Student: The site has a methionine on the face of a helix, with a valine one turn away on one side and a leucine one turn away on the other. What protein is this?

Tutor: It is subunit IIA of the PTS lactose/cellobiose transporter from Bombilactobacillus bombi. Every structure and outcome we discuss is computed, and no affinity is measured.

Student: Here is the target: MNDKLVSIAMNIILHAGDARKLISEAGDNIANLQLNKAEKKLQSAHESILLAHKAQTNLLQKEANGENIPYSILFNHAQDTLMATTTEFNCTKQLIKLVKTFIKNKQEEDIK

And here is the starting design, a 72-residue minibinder: MSELQKAALRALENQDADAFIAAFEEHGINPADIGVPDKEMEYVVEFAKNLSPSKKKRAAMRFADFMEPINQ

The two are predicted to dock like this:
């Protein structure tokens, strides 16, 4: 067993979990049309995603150098969680963009 | 905190890997069903051993959320 691999997985889980909470809160902000708050939450979520990626940088360098990296189910699930979190982040960014466009178009219609 | 998060935290505070595994099983989350061996659950407890109380709480919460829902 590789206790270092589980430690890396836990750091990924911690940081991705923080990001997912912030992304969920940004979604709540969007639902209430609080787009500035949503953007600030997404900015913080992005920082957490970067920390999660940083947690595994040394391991990825070892793998690129041809070192044998033991398999860990927990680490594999942690990586999947990080990828899912990144997708949630990107989708939520697109939602903000879409809502801003709808608000802008409606405001231009009302002025006419 | 959820009841799972509280039980997980208590197990981490006590450095009790058996209690940690049992906390998840009692909440319908069998680590073996998702392929996580008991040894990796033991390493999570070891990871948390020297964390500050606030980090231990955060680790318990994030790990419990990571293990839930059933398809995680």

How do they meet?

Tutor: The binder's helix 3 lies along target N2 to L14, covering that methionine, M10. Helix 4 reaches from M10 to D18 and across to L74, H77 and T81. Each round is compared with the working design, the best so far. Edits always belong to the binder, and their contacts to the target.

Student: The first round makes E40R and F63Y. E40, in helix 3, touches V6 and hydrogen-bonds to S72 and the backbone of I73 and L74. F63, in helix 4, rests against M10, I13 and L74.

Tutor: Predicted binding is much weaker, with no reliable placement of the binder. Arginine cannot accept hydrogen bonds as glutamate does, and tyrosine brings a hydroxyl to a greasy patch. Either could be responsible.

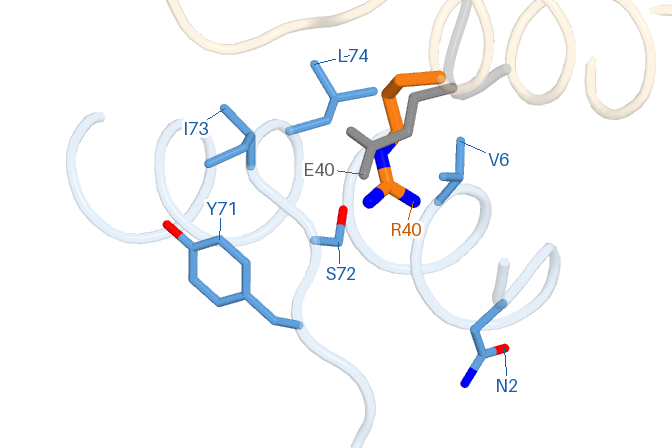
E40R is laid onto the earlier pose near target V6, S72 and L74, with the old side chain gray, the new one orange and target residues blue. Here and below, any dashes link polar atoms that lie close in one sampled model; a bond that most other predictions lack is treated as absent in the text.

Student: What about I34T with E40H? I34, in a loop, makes a backbone hydrogen bond to H77.

Tutor: Again the predicted binding is much weaker and the pose uncertain. Threonine keeps that backbone, so I suspect the loss of glutamate, though the edits are not separated.

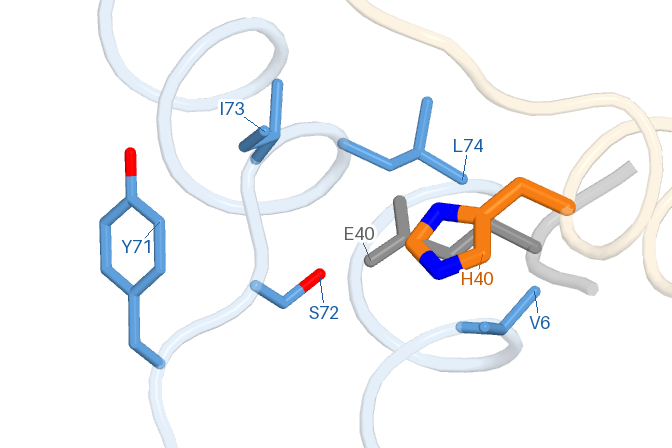
E40H is shown near target V6, S72, I73 and L74.

Student: Next come K39F and R58F. K39, in helix 3, has no lasting contact. R58, in helix 4, touches L14 and forms a salt bridge with D18.

Tutor: This pair gives much weaker predicted binding and no trustworthy pose. Phenylalanine cannot pair with D18's charge, which may be the cost.

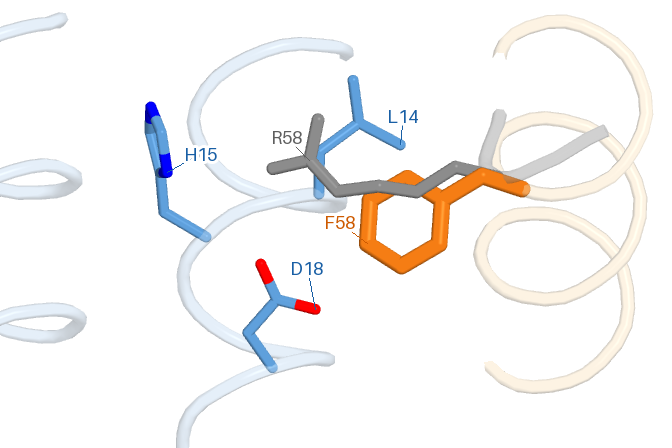
R58F is shown beside target L14, H15 and D18.

Student: And V44F with F47I, both in helix 3? V44 touches M10, while F47 spans S7, M10, N11 and L14.

Tutor: Predicted binding is weaker. F44 still meets M10, but I47 covers V6, S7 and M10, missing N11 and L14, and binder F63 loses M10. Moving the bulk along the helix seems to spoil the fit around the methionine.

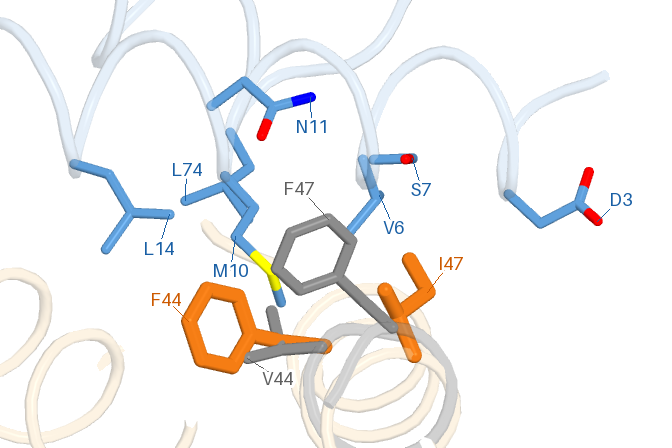
F47I and V44F are shown around target V6, S7, M10 and N11.

Student: Another round pairs K39R, away from any steady contact, with E40Y, at the hydrogen bonds around S72.

Tutor: The binder finds no dependable pose, and predicted binding is much weaker. Lysine to arginine is mild, so suspicion falls on the large ring replacing glutamate. We still have the starting design.

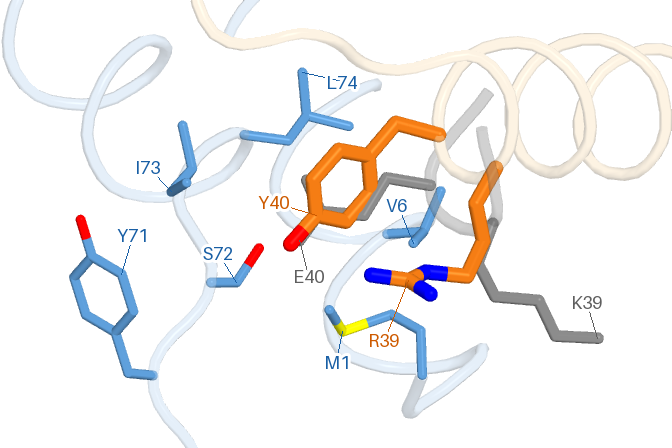
E40Y and K39R are shown with target V6, S72, I73 and L74.

Student: What of F47E and R62Y? F47 lies over M10 and its neighbors. R62, in helix 4, touches L14 and G17 and makes a second salt bridge to D18.

Tutor: Predicted binding is about unchanged, so neither is kept. E47 touches S7 and M10 and hydrogen-bonds to S7. Y62 covers L14, G17 and D18, hydrogen-bonding to the last. Binder I34 loses its bond to H77, and E40 loosens around S72 and I73. Gains and losses may cancel.

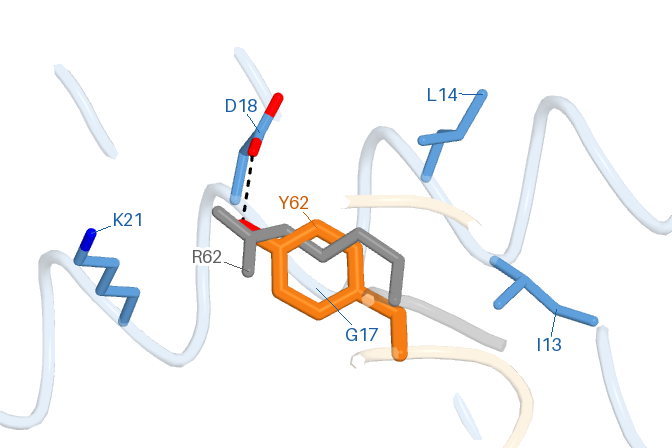
R62Y is shown against target L14, G17 and D18.

Student: Now V44I, at the M10 contact, with I70A, in a loop that has no steady contact.

Tutor: Predicted binding is stronger, and both edits enter the working design. I44 stays on M10, A70 makes no lasting contact, and binder K55 gains L14. The extra methylene may fill space beside the methionine, though I70A could contribute. I34's bond to H77 and E40's contacts with S72 disappear, so those are apparently dispensable.

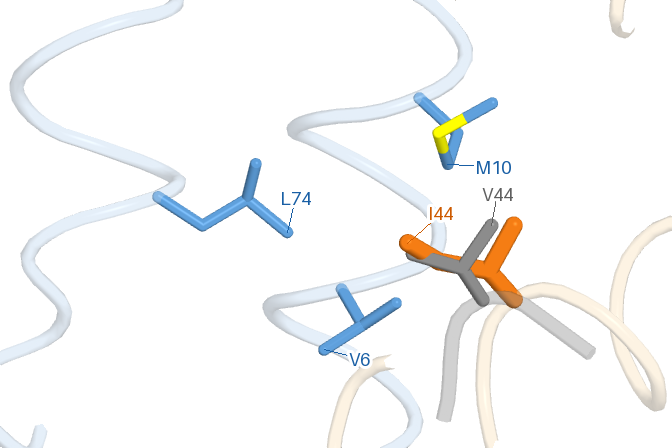
V44I is shown among target V6, M10 and L74.

Student: Then Y43F and F47N? Y43, in helix 3, lies on N2, D3 and V6, and F47 now covers S7, M10 and N11.

Tutor: Here predicted binding is much weaker. F43 loses N2, N47 holds no steady contact, and binder K55 leaves L14. Asparagine is probably too short to reach the surface that phenylalanine, and even glutamate, can touch. The missing hydroxyl at 43 may also matter.

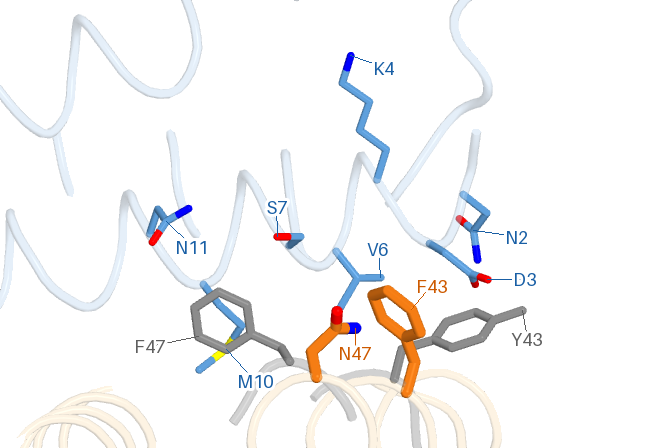
Y43F and F47N are shown along target N2, D3, V6, S7, M10 and N11.

Student: Suppose E40R comes with F47A. E40 now touches only V6, and F47 still sits over M10.

Tutor: The result is much weaker predicted binding, without a credible pose. Alanine would leave part of M10 uncovered. Every replacement of E40 also fares badly, though always alongside another edit.

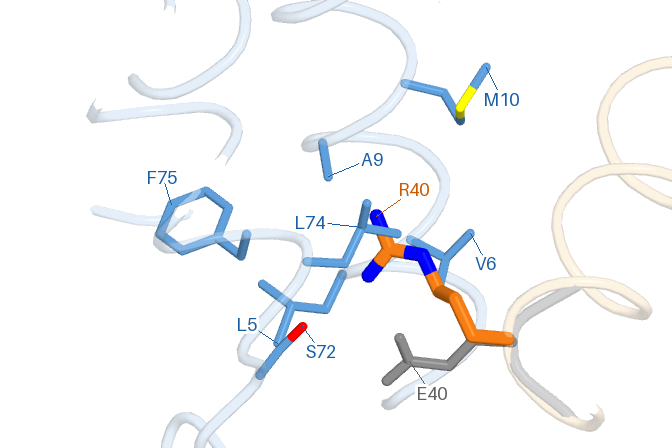
E40R is laid onto the earlier pose near target V6, M10, S72 and L74.

Student: How about K55E and R62Y in helix 4? K55 touches L14. R62 contacts I13, L14, G17 and D18, with a hydrogen bond to G17's backbone and its salt bridge.

Tutor: These give stronger predicted binding, and both join the working design. E55 only grazes L14. Y62 lies over L14, G17 and D18 and hydrogen-bonds to D18. Binder R58 shifts from L14 toward D18, and F66 loses T81. Glycine leaves room for a flat ring, which may suit tyrosine. But R62Y brings no net gain alongside F47E, so its partner edit or the background matters too.

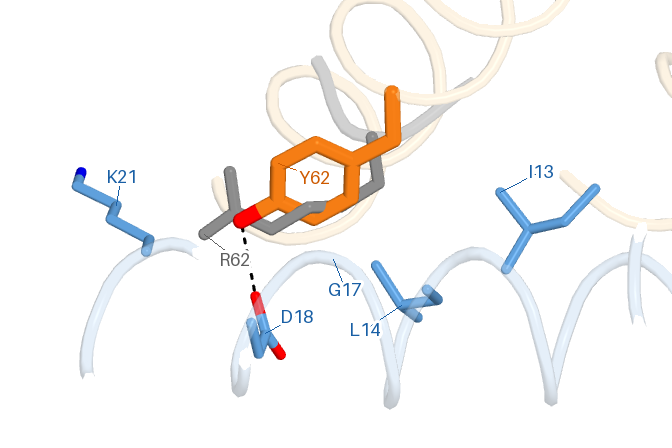
R62Y is shown with target I13, L14, G17, D18 and K21.

Student: Next are M41F, at a helix 3 position without steady contact, and Y43H, at the ring over N2, D3 and V6.

Tutor: Predicted binding becomes much weaker. Yet H43 keeps all three partners, F41 gains none, and binder E40 recovers its hydrogen bond to S72. The contacts do not explain this result.

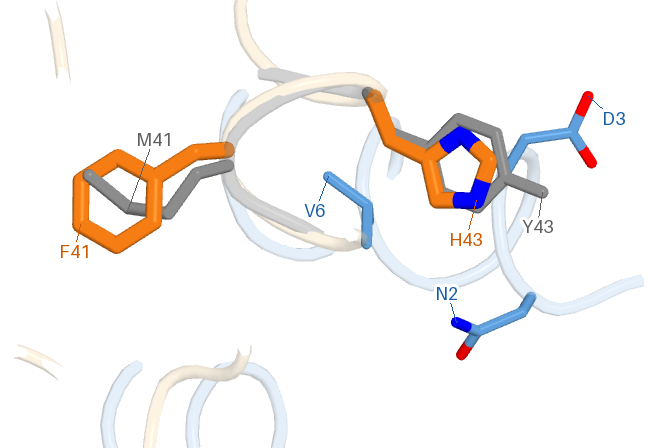
Y43H and M41F are shown with target N2, D3 and V6.

Student: And the loop edits V36I and P69E? V36 just brushes L74, and P69 has no regular partner.

Tutor: Predicted binding stays about level, so neither is carried forward. I36 settles against L74 and E69 forms a salt bridge with R20. Contacts made from flexible loops may earn little.

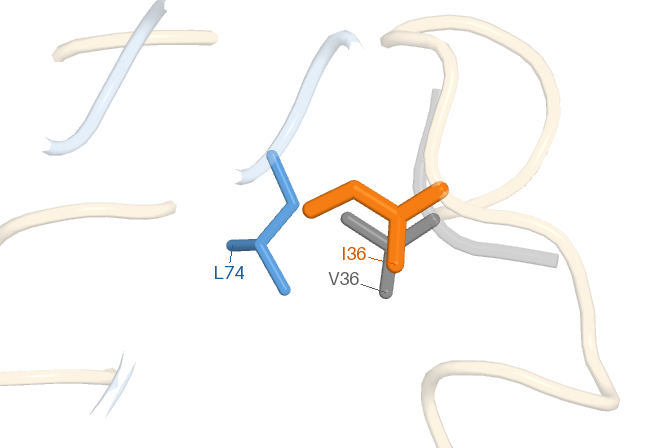
V36I is shown beside target L74.

Student: What if P69E goes with N71Q? Both original loop residues lack steady contacts.

Tutor: There is no real change in predicted binding, and the working design stands. Neither new residue holds on to the target, so the bridge to R20 looks unreliable.

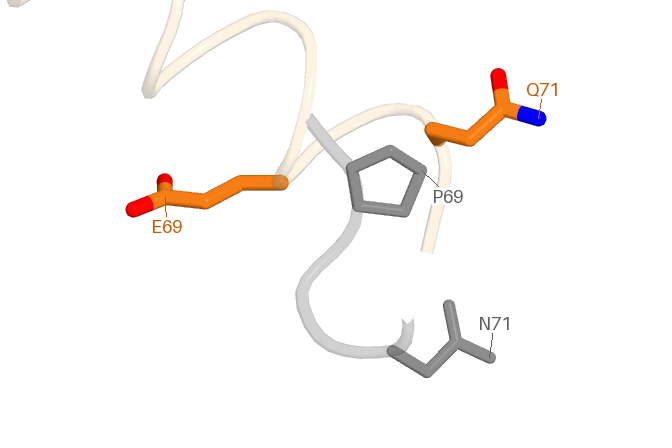
P69E and N71Q are shown with no target residue close enough to draw.

Student: Now Y43H, over N2, D3 and V6, is paired with K56L, a helix 4 position with no lasting contact.

Tutor: Predicted binding is much the same, and neither edit is kept. H43 touches D3 and V6, while L56 stays clear. Histidine can evidently be tolerated here, which points toward M41F in the earlier loss, perhaps through the binder's own packing.

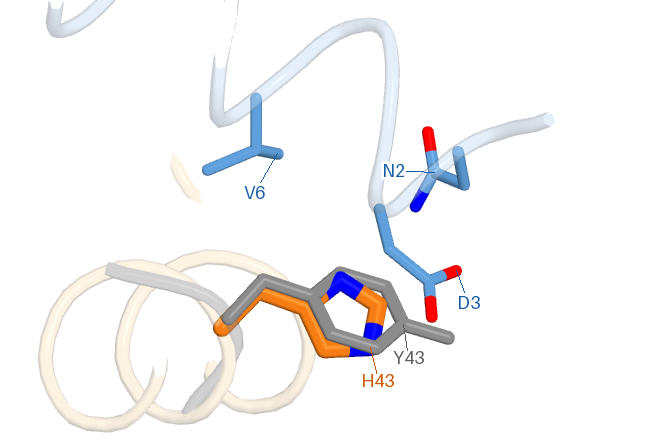
Y43H is shown next to target N2, D3 and V6.

Student: What about R58I and Y62F? R58 holds the salt bridge to D18, and Y62 hydrogen-bonds to it while covering L14 and G17.

Tutor: That leaves predicted binding much weaker. I58 spreads over I13, L14, G17 and D18, while F62 moves to I13, L74 and H77. Binder L51 gains L14 and F66 gains I73. Despite the new packing, D18 loses both polar partners, and covering an unpaired carboxylate is probably costly.

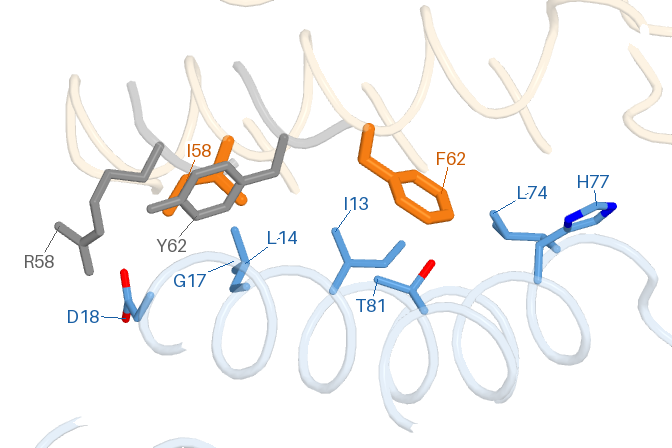
Y62F and R58I are shown among target I13, L14, G17, D18, L74 and H77.

Student: And F47M with Y62H? F47 covers S7, M10 and N11, and Y62 lies on L14, G17 and D18.

Tutor: Much weaker binding is predicted. M47 loses N11, and binder Y43 loses N2. H62 adds I13 and hydrogen-bonds to both the side chain and backbone of D18. Binder R58 shifts its packing from D18 to L14, and F66 gains A78 and T81. The extra contacts may not replace the fit of the two larger rings, though neither edit can be blamed alone.

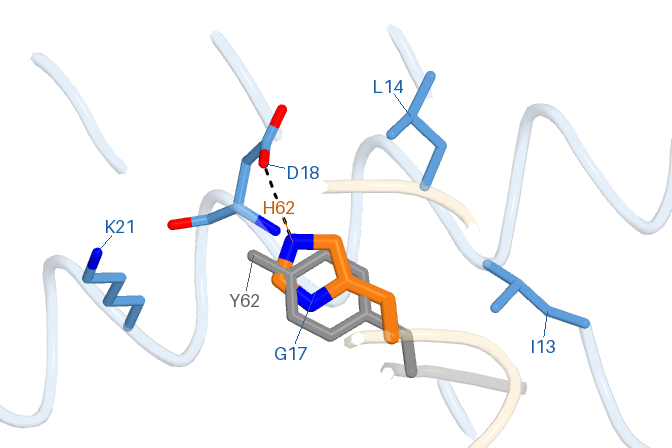
Y62H is shown against target I13, L14, G17 and D18.

Student: Which design comes out best overall?

Tutor: The one carrying V44I, K55E, R62Y and I70A. Its predicted binding is much stronger than the start's, and its modelled interface is confident.

Its sequence is: MSELQKAALRALENQDADAFIAAFEEHGINPADIGVPDKEMEYIVEFAKNLSPSEKKRAAMYFADFMEPANQ

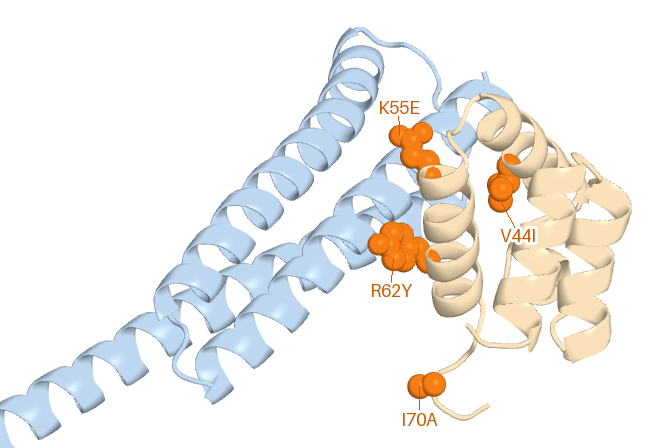
The final complex is shown with the target pale blue, the binder pale orange and the side chains that differ from the start as orange spheres.

Student: So what does this target want from a binder?

Tutor: The predictions favor a hydrophobic cover for target M10, made by binder I44, F47 and F63, with I44 and F66 reaching target L74 and F66 meeting H77. They favor polar partners for target D18: arginine at binder position 58 for the salt bridge, and tyrosine at 62, lying over L14 and G17 and offering a hydrogen bond. Near target V6, they favor keeping binder E40 and a ring at 43, where histidine can stand in for tyrosine.

Since the edits come in pairs, the cautions are inferences. Avoid short side chains at 47, arginine or rings at 40, added bulk at 41, and purely greasy replacements facing D18. Extra loop contacts bring no predicted gain here.